# Fitting a minibinder to a nucleotidyl transferase domain

The target is a polymerase nucleotidyl transferase domain-containing protein from Campylobacterota, possibly just one domain of it.

Target sequence: MPDKNQILSTLRAYKEEYGNRYGIEEIGIFGSYARGDAKEDSDVDIFLKLRHSNLFLLSRIRIELEELLGIHTDLVQLRERMNQSLKKHIEQEAISA

Starting binder, 63 residues: DFEQALRNALRFIRENSNYDYDYEEYLRQLEEFAREYGLDDPDDRRIYRRVRRILLRRIRRRQ

Co-folded model of the target and the binder:
Amino acid sequence: MPDKNQILSTLRAYKEEYGNRYGIEEIGIFGSYARGDAKEDSDVDIFLKLRHSNLFLLSRIRIELEELLGIHTDLVQLRERMNQSLKKHIEQEAISA
Amino acid sequence: DFEQALRNALRFIRENSNYDYDYEEYLRQLEEFAREYGLDDPDDRRIYRRVRRILLRRIRRRQ
């Protein structure tokens, strides 16, 4: 089970390498790994901000991050128009890479 | 690879179902993608239909 710092380091490197090409404005974690209460079977919850919403790009990023981290990930795009309760919840826990 | 992109999209929307996504925009992108690359292969058509059906269902449920 990778720790929080290893996950953030991986996300930081990913953004440095692919951020311009993919239009990634911000990437980080929330949920159990950000809170420090992750279990052995916990997914990594990853948020990102993209310049443009893109289904195929999101699916590609998710696969690439799962390969790099070796853990199942949930990937959420933070947008202005989304469920505001969820957005606020994510922002309260968010740790940017 | 067209088939792989469809499979990746299907996996993503099925496995990342817990969060709010821009499903109307994704449907538009899916339909444009299919128009650009074509659905001549039956396996591609089947995966396309599954992705489309899921997106439509989620759009409907938000209403």

The target's site includes a helix bearing Leu55, Phe56, Leu58, Arg62, Ile63 and Glu66, a strand from Asp74 to Gln77, and a loop carrying Arg79, Met82 and Asn83. The binder meets it with its first two helices and the loop between them.

All structures and binding outcomes here come from computation, not experiment. Each candidate changes the incumbent, the best binder so far, and replaces it only if predicted to bind better.

## 1. E15Y/Q29M

The binder's Glu15, in helix 1, forms a salt bridge with target Arg62. Its Gln29, in helix 2, hydrogen-bonds to the backbone of target Ser53 and Leu55. What happens when both become less polar?

Prediction: Affinity is much lower, and the binder cannot be placed reliably. Tyrosine lacks the charge and methionine the hydrogen-bonding amide, so either could be responsible.

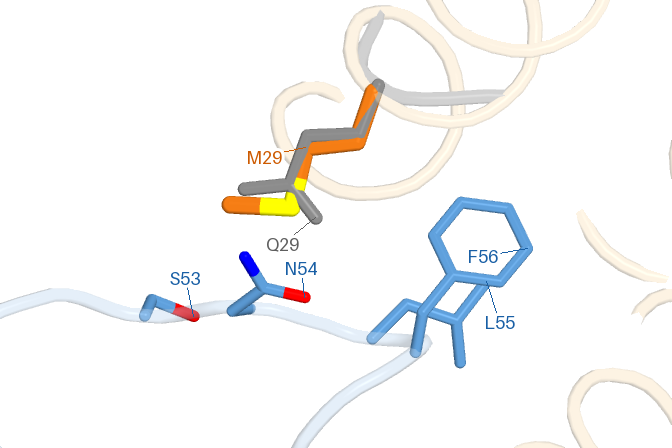
Q29M, overlaid on the earlier pose near target Ser53 and Leu55, with the old side chain gray, the new one orange and target residues blue. Only one of the repeated predictions is pictured each time, with dashes for its possible hydrogen bonds; a bond that most other predictions lack is treated as absent in the text.

## 2. N16V/F33L

Binder Asn16, in the loop, hydrogen-bonds to the target's Leu75 backbone, while binder Phe33, in helix 2, rests against target Phe56. How do two aliphatic replacements fare?

Prediction: The pair strengthens binding and becomes the incumbent. Val16 lies against target Arg62, and Leu33 still meets Phe56. The binder's Tyr19, Tyr21 and Leu30 gain contact with target Leu75, Leu58 and Phe56 respectively, although Tyr19 loses its hydrogen bond to target Asp45. Closer nonpolar packing may explain the gain, which belongs to both changes together.

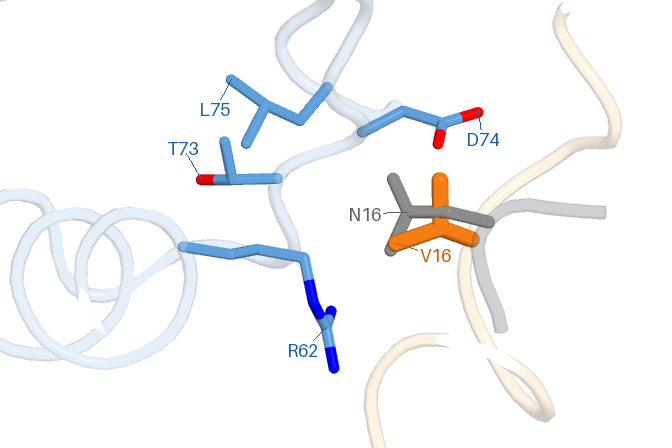
N16V beside target Arg62, Asp74 and Leu75.

## 3. D20H

Asp20, in the binder's loop, hydrogen-bonds through its backbone to target Arg79 and also bonds to the target's Asn83 backbone. Can histidine stand in?

Prediction: The effect is negative. His20 only grazes target Val76, Gln77 and Arg79. Binder Ser17 loses a hydrogen bond to target Asp74, and binder Tyr19 leaves target Phe30 and Leu75, suggesting that the ring unsettles the loop.

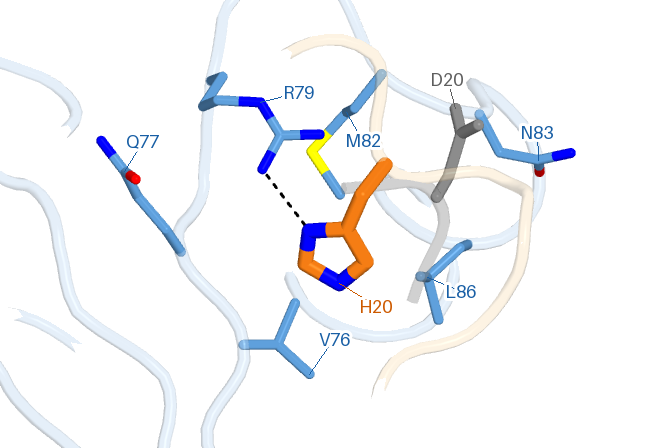
D20H among target Val76, Gln77, Arg79 and Asn83.

## 4. R11H

The binder's Arg11, in helix 1, pairs with target Glu66 but sits near the like-charged target Arg62. What does a shorter, mostly neutral residue do?

Prediction: Binding weakens. His11 hydrogen-bonds to target Arg62, but the salt bridges from binder positions 11 and 15 both disappear. They probably outweigh any relief from repulsion.

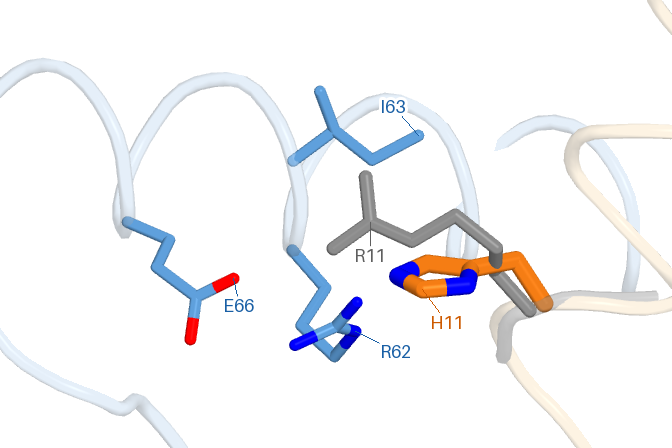
R11H near target Arg62, Ile63 and Glu66.

## 5. Y21I

Binder Tyr21, in the loop, touches target Leu58 and hydrogen-bonds to the backbone of target Leu75 and Val76. How does isoleucine compare?

Prediction: Affinity falls sharply. Ile21 merely brushes target Arg79, and a new salt bridge from binder Asp20 to that arginine does not compensate. Isoleucine likely lacks both the reach and the hydroxyl needed to engage the strand.

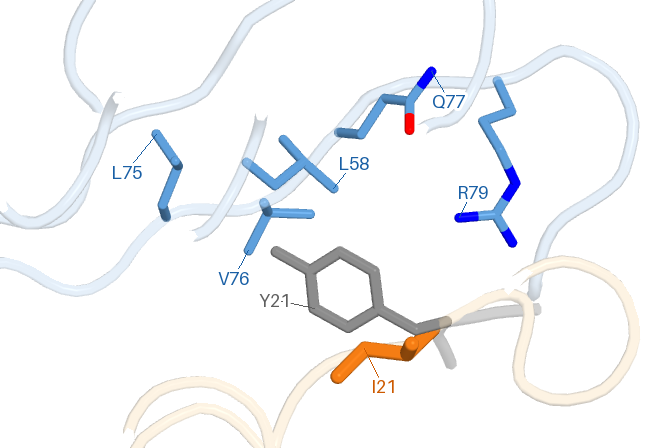
Y21I with target Leu58, Leu75, Val76 and Arg79.

## 6. S17V/Y21V

Ser17, in the binder's loop, hydrogen-bonds to target Asp74 through both backbone and side chain, while binder Tyr21 links target Leu58 to the strand. What if both become valine?

Prediction: The effect is strongly negative, and no dependable binding geometry emerges. Removing two strand-facing hydroxyls is a plausible cause. Candidate 5 suggests that losing Tyr21 could suffice, so the role of Ser17 stays open.

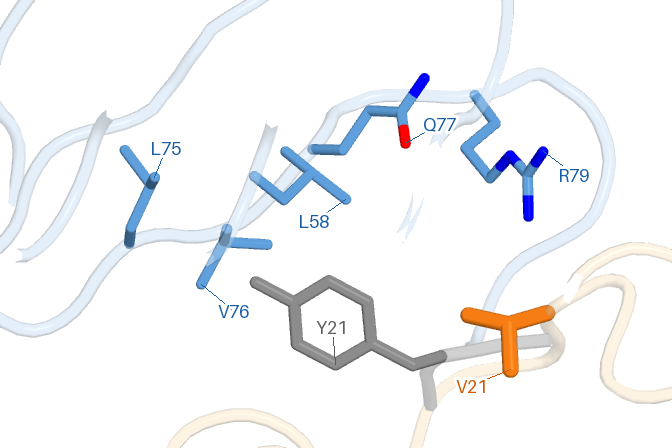
Y21V near target Leu58, Leu75 and Val76.

## 7. Y26N/L30V

In the binder's helix 2, Tyr26 covers target Asn54, Leu55 and Leu58, and Leu30 meets target Phe56. What follows from shrinking both?

Prediction: Binding weakens greatly. Asn26 retains only target Leu55, Val30 still touches Phe56, and binder Tyr21 loses target Leu58. Binder Ile13 gains contact with target Leu55, but the pair probably leaves this hydrophobic patch underfilled.

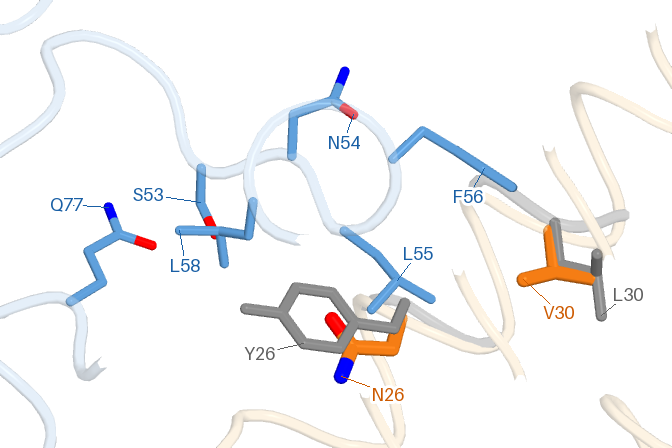
Y26N/L30V facing target Asn54, Leu55, Phe56 and Leu58.

## 8. Y19D/D20G

Binder Tyr19, in the loop, nestles among target Phe30, Leu75, Val76 and Leu86, and its neighbor Asp20 holds target Arg79 and Asn83. How do aspartate and glycine perform here?

Prediction: Affinity is far lower. Asp19 touches only target Asn83, Gly20 keeps just the backbone bond to Arg79, and binder Ser17 releases target Asp74. Lost ring packing and a floppier loop may both contribute.

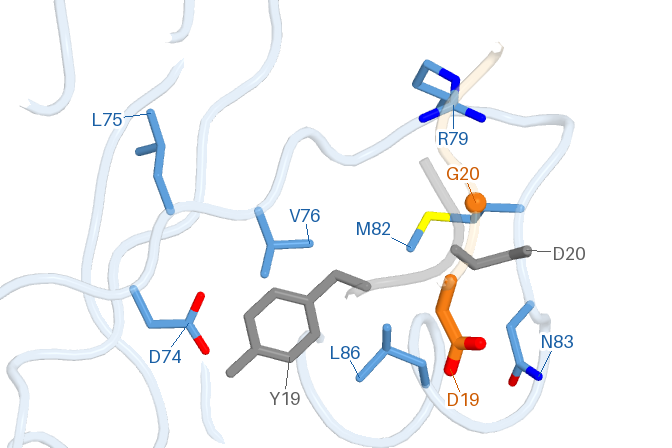
Y19D/D20G with target Leu75, Val76, Arg79, Asn83 and Leu86.

## 9. Y19F/Y26E

The binder's Tyr19 occupies the hollow by target Phe30 and Val76, and its Tyr26 covers target Leu55 and Leu58. What if the first drops its hydroxyl and the second becomes acidic?

Prediction: The negative effect is large, leaving the binder's position uncertain. A charge against two leucines seems the harsher change, but phenylalanine at 19 cannot be cleared on this evidence.

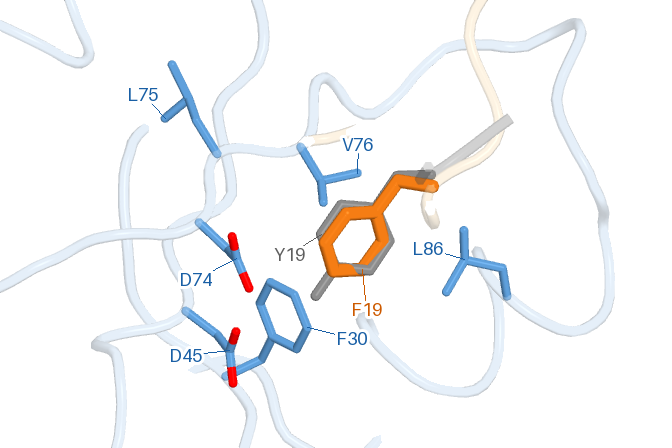
Y19F amid target Phe30, Asp74, Val76 and Leu86.

## 10. N8R

Binder Asn8, in helix 1, touches target Ile63. What does a long, positively charged side chain do there?

Prediction: Affinity is higher, and this candidate takes over as the incumbent. Arg8 keeps the Ile63 contact and approaches target Arg60, a like charge. The contacts do not explain the gain, though arginine's long stem or its greater preference for helices might help.

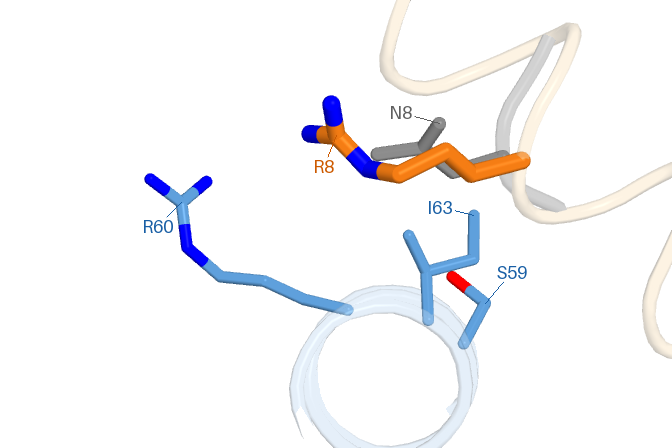
N8R beside target Ser59, Arg60 and Ile63.

## 11. D20R/Y26F

Binder Asp20 bonds to target Arg79 and Asn83, and binder Tyr26 lies over target Leu55 and Leu58. What comes of reversing the charge of one and removing the hydroxyl of the other?

Prediction: Binding is much weaker. Phe26 keeps both leucines, whereas Arg20 holds only the backbone bond to Arg79. Binder Phe12 loses target Leu75, and binder Ser17 loses target Asp74. Arginine may disturb the loop, though its effect is not isolated.

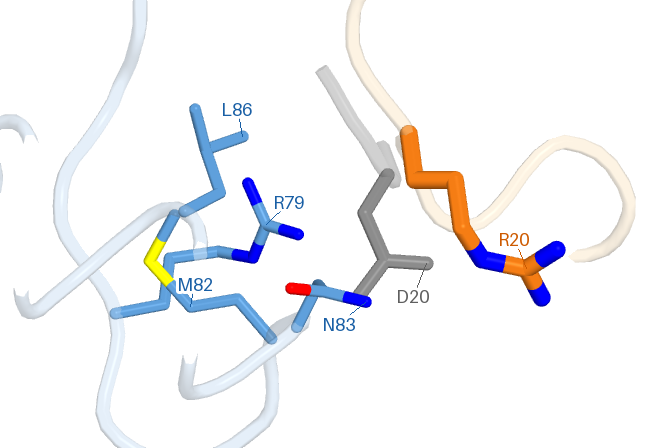
D20R near target Arg79, Met82 and Asn83.

## 12. D20H/R62Q

The binder's own Arg62, in helix 3, has no lasting contact with the target, unlike its Asp20, which holds target Arg79 and Asn83. How does glutamine at 62 combine with histidine at 20?

Prediction: The effect is negative. Gln62 also stays off the interface, and His20 only skims target Met82 and Asn83. Binder Tyr19 loses target Phe30 and the hydrogen bond it makes to target Asp74 in the incumbent. Histidine is the likelier cause.

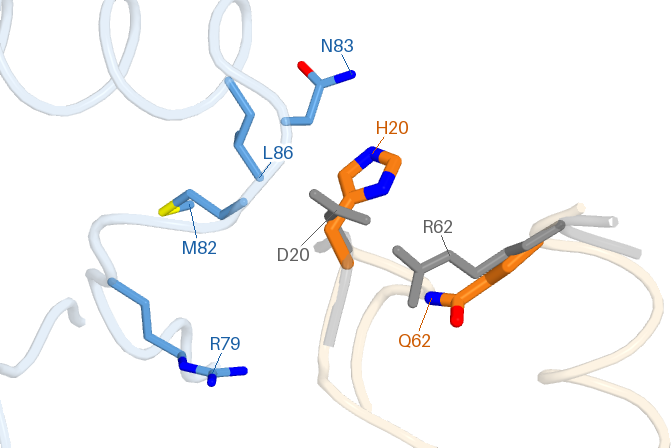
D20H/R62Q, with target Arg79, Met82 and Asn83.

## 13. D20H/L33F

Binder Leu33 meets target Phe56, and binder Asp20 bonds to target Arg79 and Asn83. What if phenylalanine returns to 33 alongside histidine at 20?

Prediction: Affinity drops steeply. His20 hardly reaches Arg79. Phe33 touches Phe56, but the binder's Tyr19, Tyr21 and Leu30 lose the very contacts they gained in candidate 2. The larger ring may keep its neighbors from settling.

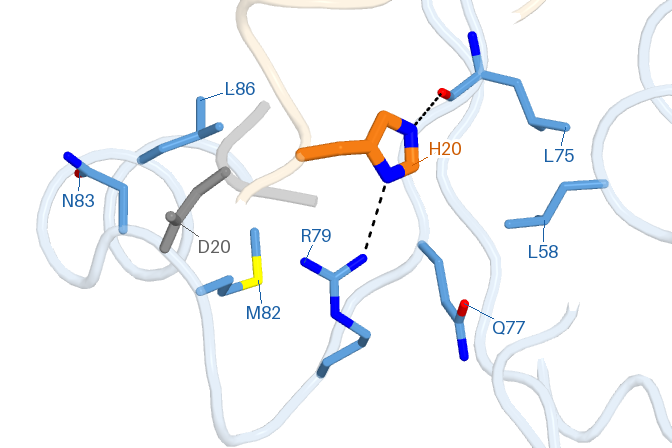
D20H with target Leu58, Leu75, Arg79 and Asn83.

## 14. D20H/R58K

Binder Arg58, in helix 3, makes no regular contact with the target, while binder Asp20 engages target Arg79 and Asn83. What do lysine at 58 and histidine at 20 yield?

Prediction: The pair weakens binding. Lys58 remains uninvolved, and His20 makes only glancing contact with Arg79. Binder Asp22 gains a salt bridge to that arginine, but binder Tyr19 loses target Phe30 and Asp74, again pointing to a disturbed loop.

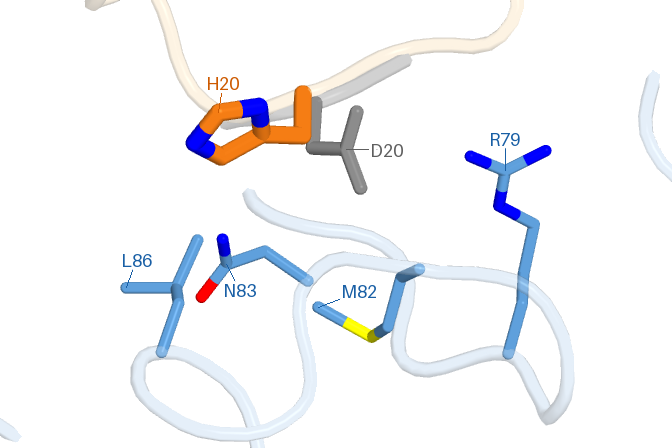
D20H near target Arg79, Met82, Asn83 and Leu86.

## 15. Y19E/L33F

Binder Tyr19 fills the hollow formed by target Phe30, Leu75, Val76 and Leu86 and bonds to target Asp74. Binder Leu33 touches target Phe56. How do glutamate and phenylalanine compare?

Prediction: The effect is heavily negative. Glu19 finds no stable partner, probably because a carboxylate suits neither nonpolar walls nor a nearby aspartate. Phe33 meets Phe56, but binder Leu30 again loses it.

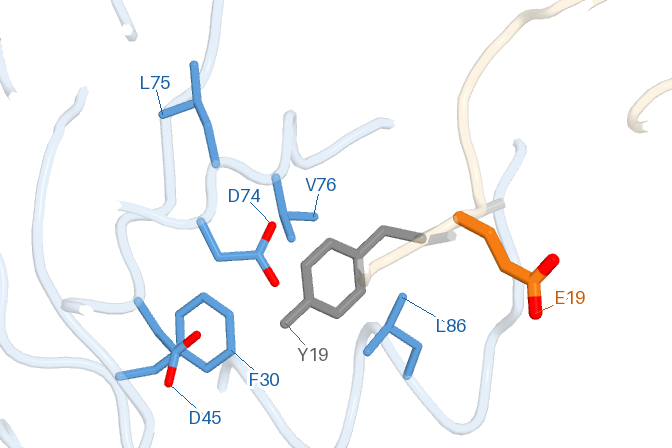
Y19E among target Phe30, Asp74, Val76 and Leu86.

## 16. D20H

With binder Arg8 in place, Asp20 still bonds to target Arg79 and Asn83. What does histidine alone do in this background?

Prediction: Affinity is lower. His20 leans on target Val76 and Gln77, and binder Asp22 pairs with target Arg79, but binder Tyr19 and Tyr21 shed nonpolar contacts. This change seems sufficient to explain candidates 12 and 14, while the larger drop in candidate 13 implicates L33F.

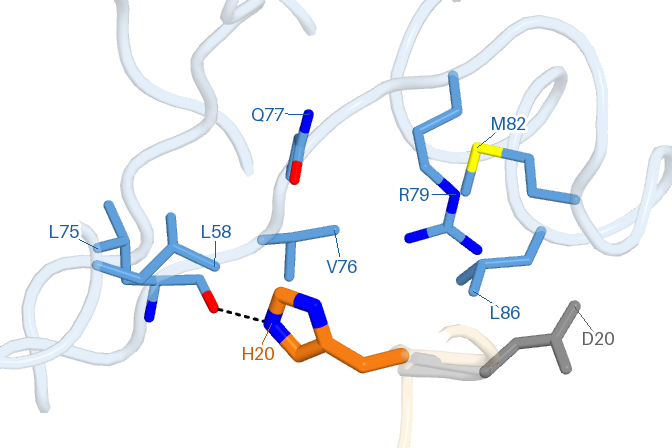
D20H beside target Val76, Gln77 and Arg79.

## 17. Y19E

Binder Tyr19 sits between target Phe30, Leu86 and the strand, hydrogen-bonded to target Asp74. What is the effect of glutamate alone?

Prediction: It weakens binding. Glu19 just grazes target Arg79, and binder Tyr21 loses target Leu58 and its bond to the Val76 backbone. The ring at 19 apparently helps seat the loop. Candidate 15 fares worse still, again suggesting a cost for Phe33.

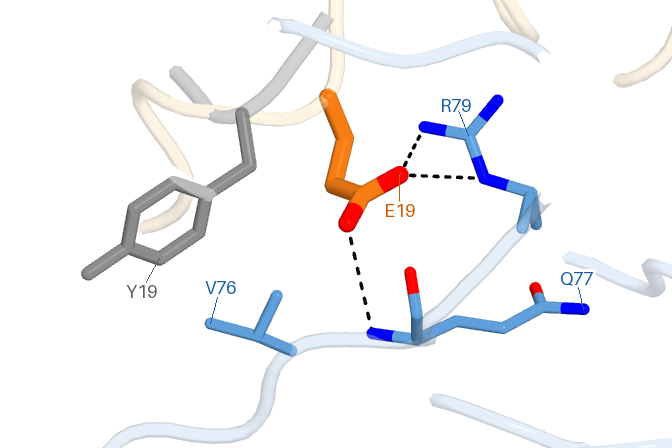
Y19E near target Val76, Gln77 and Arg79, with the old binder overlaid on the new pose.

## 18. E15V

Binder Glu15 lies against target Arg62 and forms a salt bridge with it. What happens with valine instead?

Prediction: Affinity is much lower. Val15 still touches Arg62 but cannot pair with its charge, and binder Tyr19 loses target Leu75 and its bond to target Asp74. The salt bridge is probably important, consistent with candidate 1.

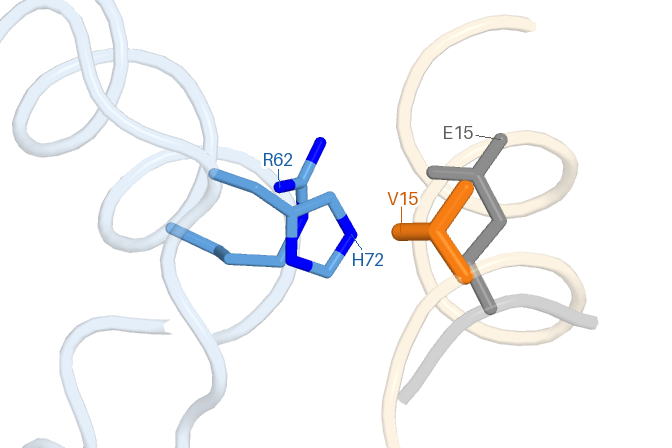
E15V facing target Arg62 and His72.

## The resulting design

The best design is candidate 10, carrying N8R/N16V/F33L. Its predicted affinity is much higher than that of the starting binder, and its interface is modelled with confidence.

Final sequence: DFEQALRRALRFIREVSNYDYDYEEYLRQLEELAREYGLDDPDDRRIYRRVRRILLRRIRRRQ

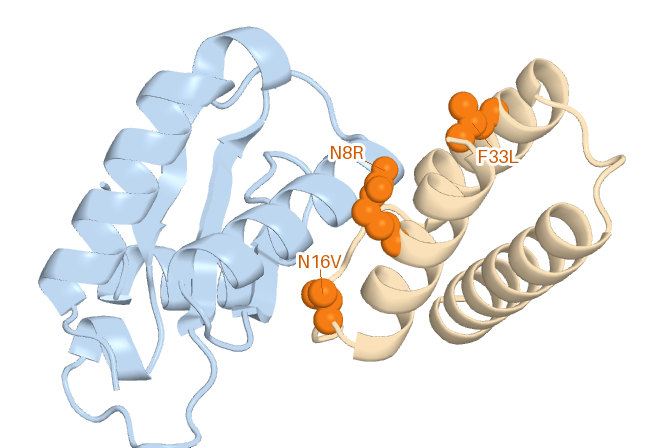
The final complex, with the target pale blue, the binder pale orange and side chains that differ from the start as orange spheres.

## What this target wants

The predictions favor nonpolar cover for the target's Leu55, Phe56 and Leu58, supplied by binder Ala9, Phe12, Tyr26, Leu30 and Leu33. Leucine is preferred to phenylalanine at 33. Ala9 and Phe12 are untested, and positions 26 and 30 are changed only in pairs.

In the binder's loop, they favor tyrosine at 19 for the hollow near target Phe30, aspartate at 20 for target Asn83, and tyrosine at 21 for the strand's backbone. Binder Val16, Ser17 and Gln29 add packing or hydrogen bonds, though their individual worth is unresolved.

Along binder helix 1, the favored residues are glutamate at 15 for target Arg62, arginine at 11 for target Glu66, and arginine at 8 beside target Ile63. The predictions argue against removing either salt bridge, putting an acid at binder position 19 or histidine at 20, and trading Tyr21 for a small branched residue.